Client: My target is bovine Bcl-2-related protein A1. The site is a largely helical surface, with hydrophobic residues bordered by charged ones.

Target sequence: MTDTEFGYVHGLAEDYLKYVLQIQQPGSKPSKTSRVLQDVASSVQDEVERTLKQCLDKFDVVSVDTARTIFNQVMEKEFEDGIVNWGRIVTIFAFEGILTKKLLGKCIASDMDMCKDISFFVAEFITENTGEWIKQNGGWENGFVKKFETKSGWLTFLEVTGKICETLCRLKQYY

Starting 65-residue minibinder: SEDNADKAAKEAGKEIAKYVKKNGFDEKEIIKIAEKYLKKYGVSPEHPYLFFFYLFFFLFLYLSQ

The two are predicted to dock like this:
Amino acid sequence: MTDTEFGYVHGLAEDYLKYVLQIQQPGSKPSKTSRVLQDVASSVQDEVERTLKQCLDKFDVVSVDTARTIFNQVMEKEFEDGIVNWGRIVTIFAFEGILTKKLLGKCIASDMDMCKDISFFVAEFITENTGEWIKQNGGWENGFVKKFETKSGWLTFLEVTGKICETLCRLKQYY
Amino acid sequence: SEDNADKAAKEAGKEIAKYVKKNGFDEKEIIKIAEKYLKKYGVSPEHPYLFFFYLFFFLFLYLSQ
Repeated sequence: MTDTEFGYVHGLAEDYLKYVLQIQQPGSKPSKTSRVLQDVASSVQDEVERTLKQCLDKFDVVSVDTARTIFNQVMEKEFEDGIVNWGRIVTIFAFEGILTKKLLGKCIASDMDMCKDISFFVAEFITENTGEWIKQNGGWENGFVKKFETKSGWLTFLEVTGKICETLCRLKQYY
Repeated sequence: SEDNADKAAKEAGKEIAKYVKKNGFDEKEIIKIAEKYLKKYGVSPEHPYLFFFYLFFFLFLYLSQ
């Protein structure tokens, strides 16, 4: 399976949600690509959740269908300009994690079914909107991993991003 | 006005990232840039939550280039 095919991307998205929900898979190890993605995307997710809690409380995620609607609306606006890079792709995974955590405990479906359904529409978006770019930019194993395997290469940018957003959100209270 | 939050955040994020890369962190200047684009796009000052949400992702995008 090439690392730009839908099944590969669906697997990455599902692995990320299982990681976020702390679902253990006995006898299997995540790939290097999955491990690097989990490290950077969960760091982005945690920073968004920390700095933008009040913003995130505006999303009322009550079902998988609601999660899909919110995901598509937000991501379509983010990618509307047609610009793609690895950092922007990481935000897709961070956001699916945010939505899934908000849905946790509210859905009748099992956590495994929820992860599979959510990761499916996430993989559809990634494949349709970023798939050709990923292929042209080294794929997951020769493009993504090389950019993010060294934590110091992205952690500073995330910390600065969080500091800026925290500063602006703090002062927003006086508008 | 919520329809313009993503555009305001995109432009603010680009300019803030450029500013910080060149000059470092300066709270007053960063606020001035953000306010400029909130005004330009008419983003509601009472409910700017989508602006801040999109701003995070655009800042991460532009700072990581």

Consultant: All the structures and binding effects we discuss are computed, and none is measured. Each step mutates the parent, meaning the best binder so far.

Client: What does Phe25Trp do?

Consultant: It is predicted to be probably harmful. Phe25, in a binder loop, rests against target Lys163, Ile164 and Thr167. Tryptophan meets target Lys172 instead, in a different pose, so the larger ring may not fit the original spot.

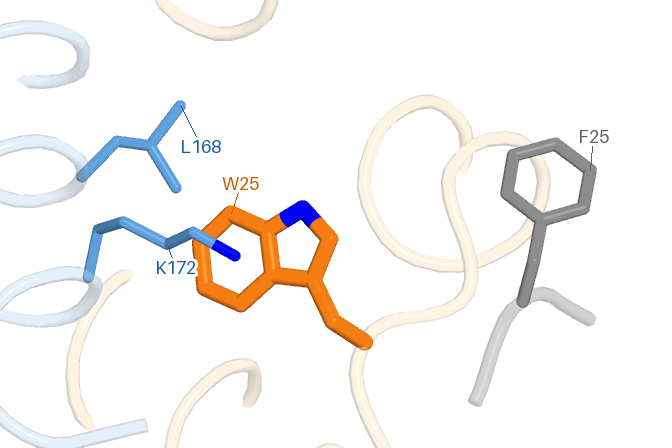
Phe25Trp near target Leu168 and Lys172, with the old binder overlaid on the new pose, the old side chain gray, the new orange and target residues blue. In every panel, a dashed line is a polar contact in that particular model; the discussion ignores those that don't recur across predictions.

Client: And Phe57His, in helix 3?

Consultant: Predicted affinity is lower. Histidine keeps target Glu78 and Thr91 but loses Val48, whose hydrocarbon side chain probably suits a nonpolar ring better.

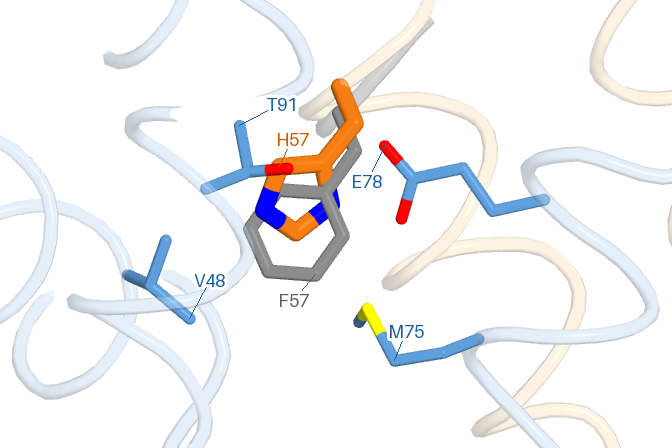
Phe57His with target Val48, Met75, Glu78 and Thr91.

Client: What about Tyr49Val?

Consultant: It is predicted to bind far more weakly. Tyr49, early in helix 3, lies against target Cys55 and Lys58. With valine no reliable pose emerges, perhaps because the short, branched side chain cannot cover that surface.

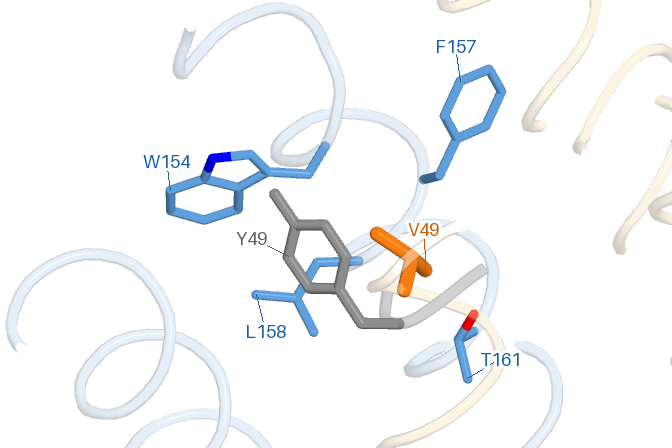
Tyr49Val, overlaid on the new pose, near target Trp154, Phe157 and Leu158.

Client: Suppose Asp3Glu, Asp6Ser, Phe25Pro and Leu59Phe come together.

Consultant: The set is computed to be very unfavorable. In helix 1, Ser6 gives up a salt bridge to target Lys77, which position 3 still only grazes. Pro25 loses the loop's packing, while Phe59 retains target Thr161 and Ile164. No single mutation can be blamed.

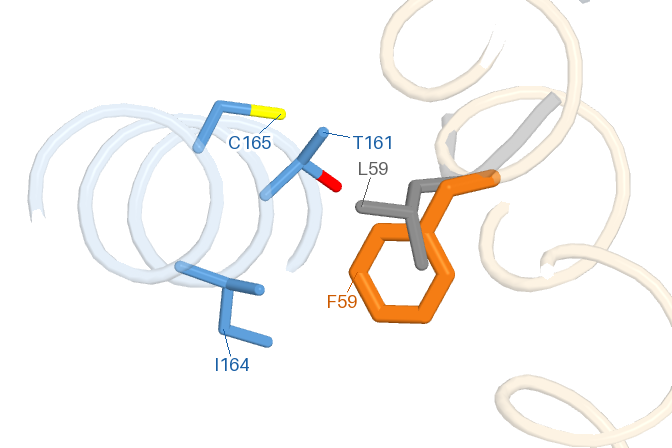
Leu59Phe with target Thr161, Ile164 and Cys165.

Client: And Asp6Ser and Phe25Pro with Tyr49Leu and Leu63Phe?

Consultant: Predicted affinity is much lower. The same salt bridge and loop contacts disappear. Leu49 keeps target Cys55 and Lys58, and Phe63 trades target Thr161 for Ile164. The shared mutations are suspects, but neither is isolated.

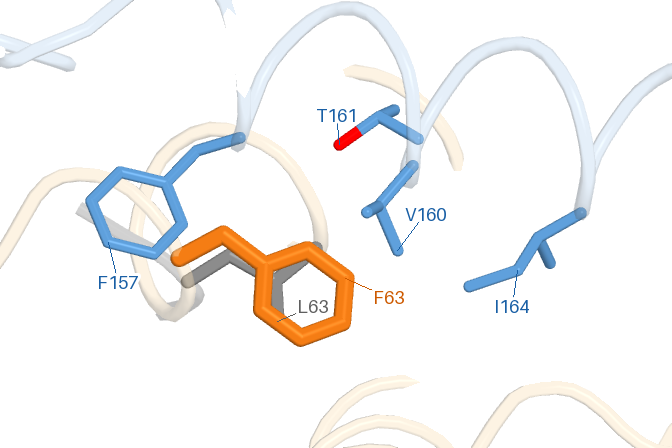
Leu63Phe with target Phe157, Val160, Thr161 and Ile164.

Client: How does Phe60His fare?

Consultant: It is predicted to bind far worse. Phe60, in helix 3, touches hydrophobic target Val44 and Leu158, and the histidine variant cannot be placed with confidence. In this parent, a polar ring seems a poor substitute.

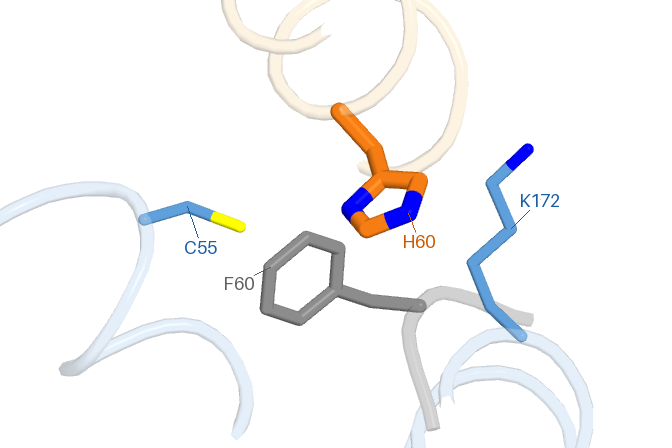
Phe60His, overlaid on the new pose, near target Cys55 and Lys172.

Client: What about Ile30Val, in helix 2?

Consultant: It is predicted to bind more tightly and becomes the parent. One carbon smaller, valine keeps target Leu168 and lets go of Ile164, while binder Leu61 gains a backbone hydrogen bond to target Asn85. The trim may let the binder settle differently.

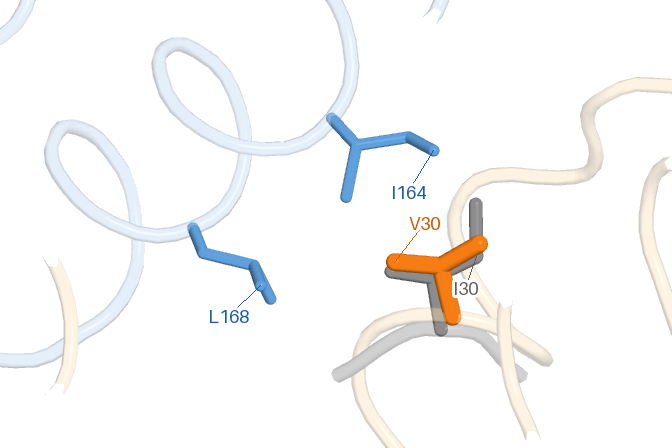
Ile30Val with target Ile164 and Leu168.

Client: And Phe25Tyr?

Consultant: This step is computed to be unfavorable. Tyrosine keeps target Lys163 and Ile164 and hydrogen-bonds to Thr167, but salt bridges to target Lys77 and Arg170 vanish elsewhere. Those losses may outweigh the new bond.

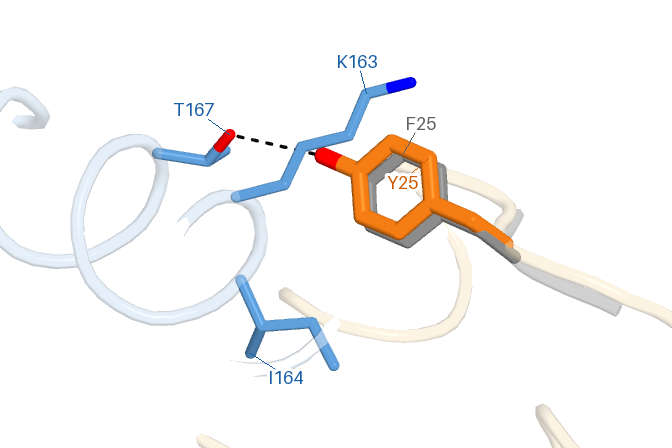
Phe25Tyr with target Lys163, Ile164 and Thr167.

Client: What happens with Phe56His?

Consultant: Predicted affinity is far lower. From the middle of helix 3, Phe56 reaches target Glu47, Val48, Leu52, Leu158, Thr161 and Cys165. Histidine keeps target Leu52 and Cys165 and hydrogen-bonds to Thr51 in an altered pose. It probably fills this mostly nonpolar pocket poorly.

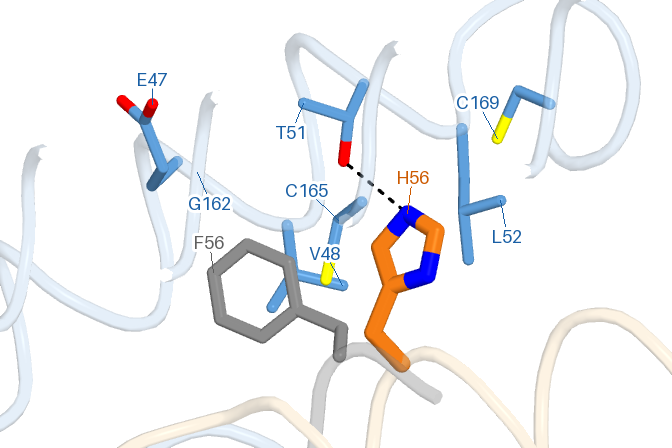
Phe56His with target Val48, Thr51, Leu52 and Cys165.

Client: And Phe25Ile, Phe57His, Leu59Tyr and Ser64Ile together?

Consultant: They are predicted to be very harmful. The old residues touch several target patches, including Ile164, Phe95 and Phe157. The variant has no dependable pose, so its contacts cannot explain the result.

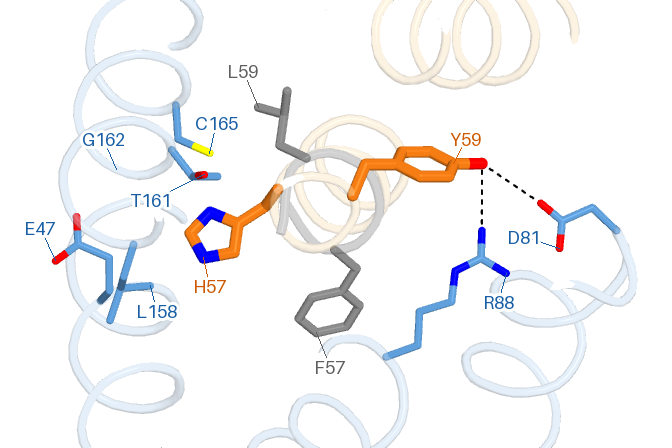
Phe57His and Leu59Tyr with target Asp81, Arg88, Leu158 and Thr161.

Client: What does Phe56Leu give?

Consultant: It is predicted to bind much more weakly, with no trustworthy placement on the target. Leucine is nonpolar too, so the pocket around target Val48 and Leu52 seems to need phenylalanine's size and shape as well as its hydrophobicity.

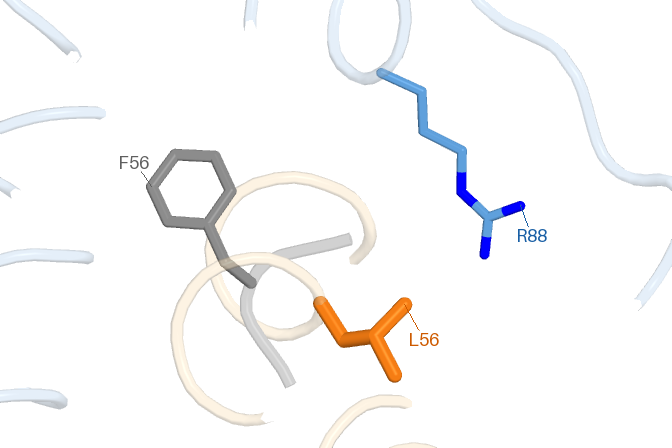
Phe56Leu, overlaid on the new pose, near target Arg88.

Client: How about Ser64Tyr, at the end of helix 3?

Consultant: Predicted affinity is about the same, so the parent stays. Serine contacts target Lys147 and Phe157, and tyrosine adds target Phe148, Gly153 and Trp154. Losses elsewhere may offset the extra packing.

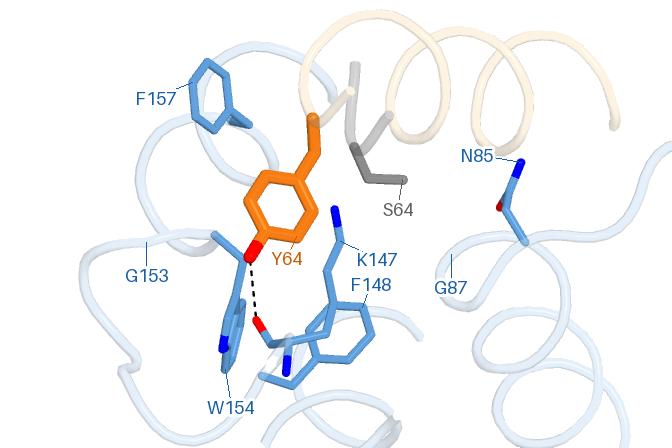
Ser64Tyr with target Lys147, Phe148, Trp154 and Phe157.

Client: And Asp6Trp?

Consultant: It is predicted to be harmless, but brings no gain and is not kept. Tryptophan replaces the salt bridge to target Lys77 with a hydrogen bond to its backbone, and lies against target Glu80 and Asp81. That looks like an even trade.

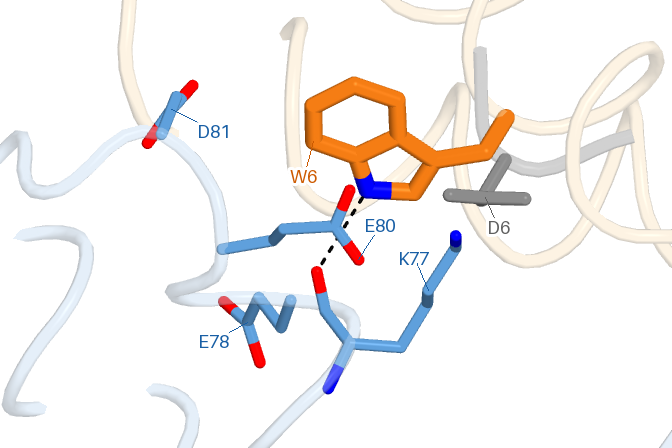
Asp6Trp with target Lys77, Glu80 and Asp81.

Client: What about Tyr49Leu alone?

Consultant: It is computed to be strongly unfavorable. Leucine still touches target Cys55 and Lys58, so local contacts do not explain the drop, although salt bridges to target Lys77 and Arg170 are lost elsewhere.

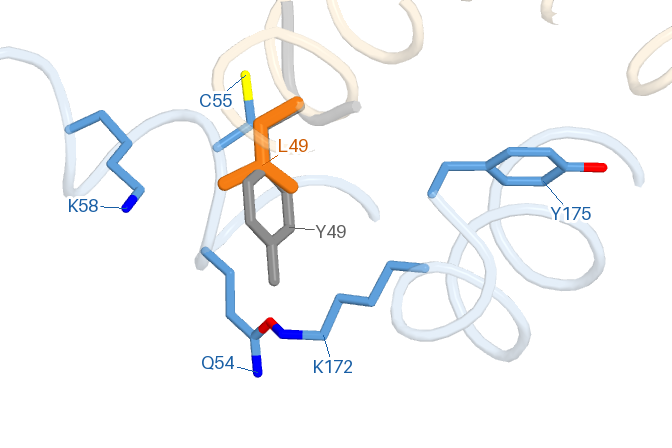
Tyr49Leu with target Gln54, Cys55 and Lys58.

Client: And the binder's Phe52Leu?

Consultant: It is predicted to bind slightly better, and joins Val30 in the parent. This helix 3 residue keeps target Leu168 and Cys169 while releasing Lys172. A smaller hydrophobic side chain apparently suffices here.

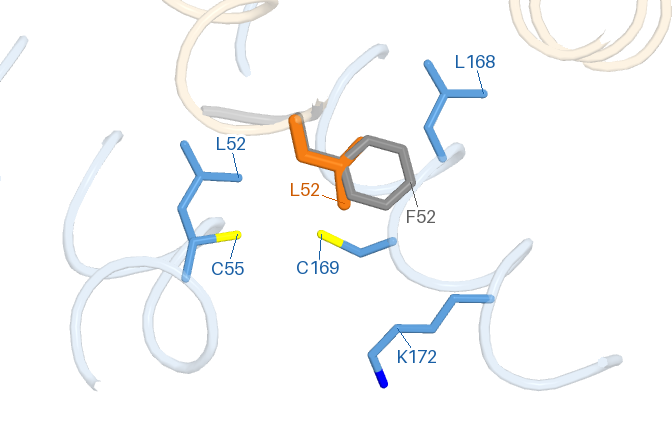
Phe52Leu with target Leu168, Cys169 and Lys172.

Client: What does Tyr54Phe do?

Consultant: It is predicted to bind far worse. Tyr54, in helix 3, sits against target Val74 and Lys77, and removing its hydroxyl leaves the pose uncertain. The tyrosine shows no hydrogen bond to the target, so the cause is unclear.

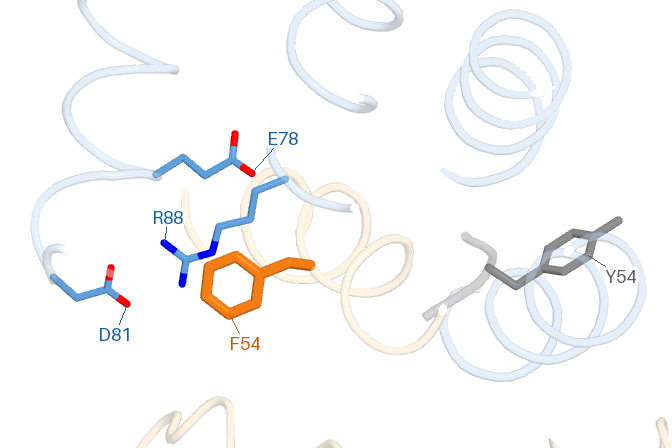
Tyr54Phe, overlaid on the new pose, near target Glu78, Asp81 and Arg88.

Client: How do Glu27Ser, Ile31Asn, Phe57Thr and Phe58Glu fare?

Consultant: Together they are predicted to be harmful. In helix 2, Ser27 scarcely reaches target Thr167, and Asn31 shifts from it to target Leu171. Thr57 hydrogen-bonds to target Thr91 but loses Phe95. Glu58 forms a salt bridge with target Arg88, yet approaches the like-charged Glu78. The polar gains may not repay the lost packing.

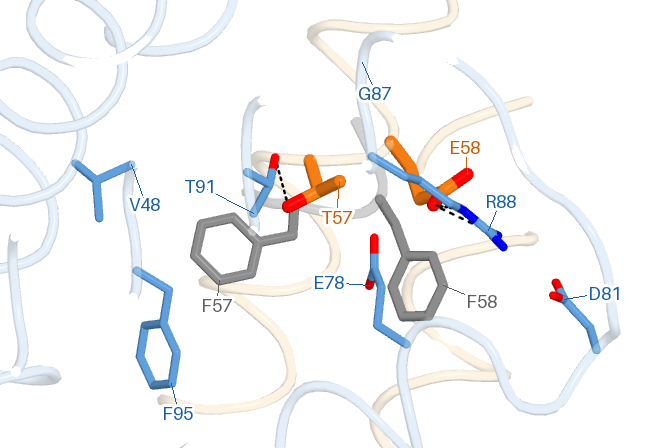
Phe57Thr and Phe58Glu with target Glu78, Arg88, Thr91 and Phe95.

Client: And Lys10Arg, Phe25Val, Tyr49Gln and Phe60His?

Consultant: Predicted affinity is slightly lower. Arg10 forms salt bridges with target Glu80 and Asp81, Val25 loses target Thr167, and Gln49 keeps target Cys55 and Lys58. His60 loses target Val90 and Leu158 but hydrogen-bonds to the Gly87 backbone. The penalty is much milder than for Phe60His alone in an earlier parent, so context seems to matter.

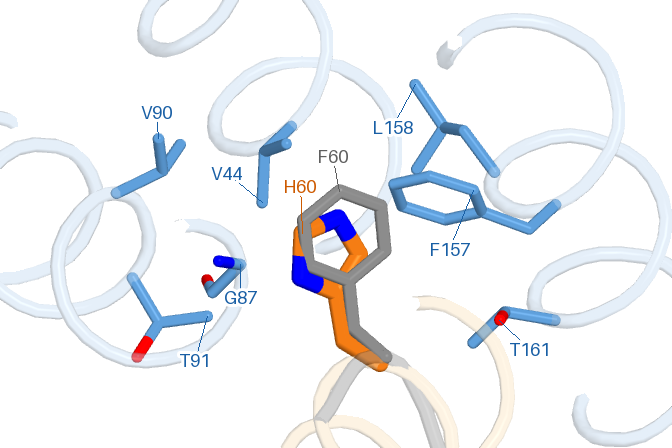
Phe60His with target Val44, Gly87, Thr91 and Phe157.

Client: What about Pro48Tyr, Phe53Leu, Tyr54Phe and Ser64Thr?

Consultant: This helix 3 set is predicted to bind more tightly, and all four are kept. Pro48 has no steady target contact, whereas Tyr48 hydrogen-bonds to the backbone of target Leu168 and leans on Tyr175. Leu53 keeps target Phe59, Val74 and Phe95 but loses Leu56. Phe54 adds target Glu78, and Thr64 preserves serine's contacts. Tyr48 may supply a new anchor, but no mutation earns separate credit, and Tyr54Phe alone is computed to be very unfavorable.

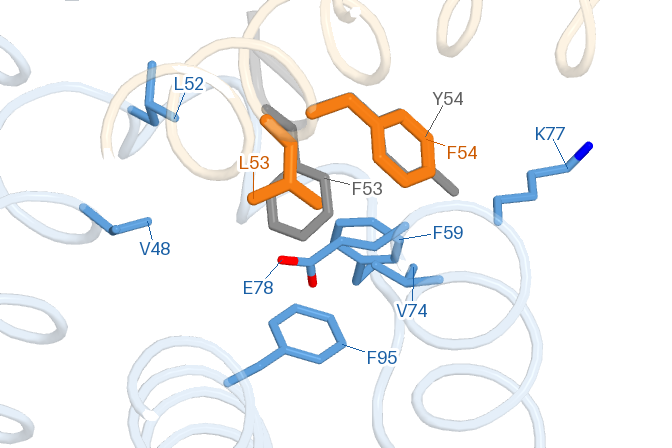
Phe53Leu and Tyr54Phe with target Phe59, Val74, Lys77, Glu78 and Phe95.

Client: Which design is best overall?

Consultant: That one, which is predicted to bind far more tightly than the start. It carries Ile30Val, Pro48Tyr, Phe52Leu, Phe53Leu, Tyr54Phe and Ser64Thr.

Final sequence: SEDNADKAAKEAGKEIAKYVKKNGFDEKEVIKIAEKYLKKYGVSPEHYYLFLLFLFFFLFLYLTQ

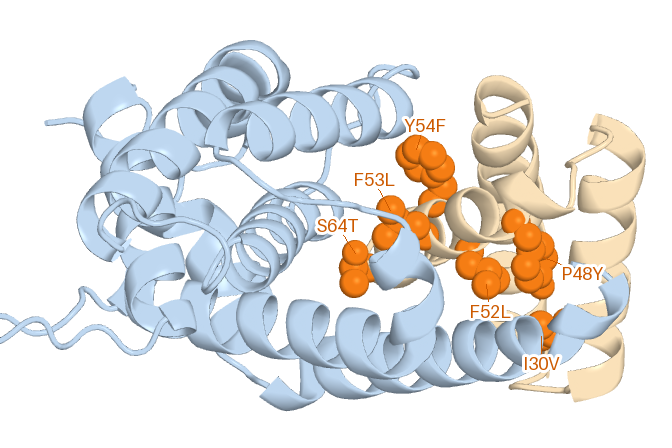
The final complex, with the target pale blue, the binder pale orange and side chains that differ from the start as orange spheres.

Client: So what does this target want from a binder?

Consultant: The predictions favor a hydrophobic helix 3 with aromatic anchors: Phe56 against target Val48 and Leu52, Phe57 against target Thr91 and Phe95, Phe60 against target Val44 and Leu158, and Tyr49 against target Cys55 and Lys58. In the binder's loop, they favor Phe25 beside target Ile164.

Smaller nonpolar side chains suit binder positions 30 and 52, near target Leu168, while positions 6 and 64 tolerate large rings without benefit. Binder Tyr48, Leu53, Phe54 and Thr64 are supported only as a group. The predictions argue against shrinking the anchors or making them more polar, even when that adds a hydrogen bond, and against removing the hydroxyl of binder Tyr54 on its own.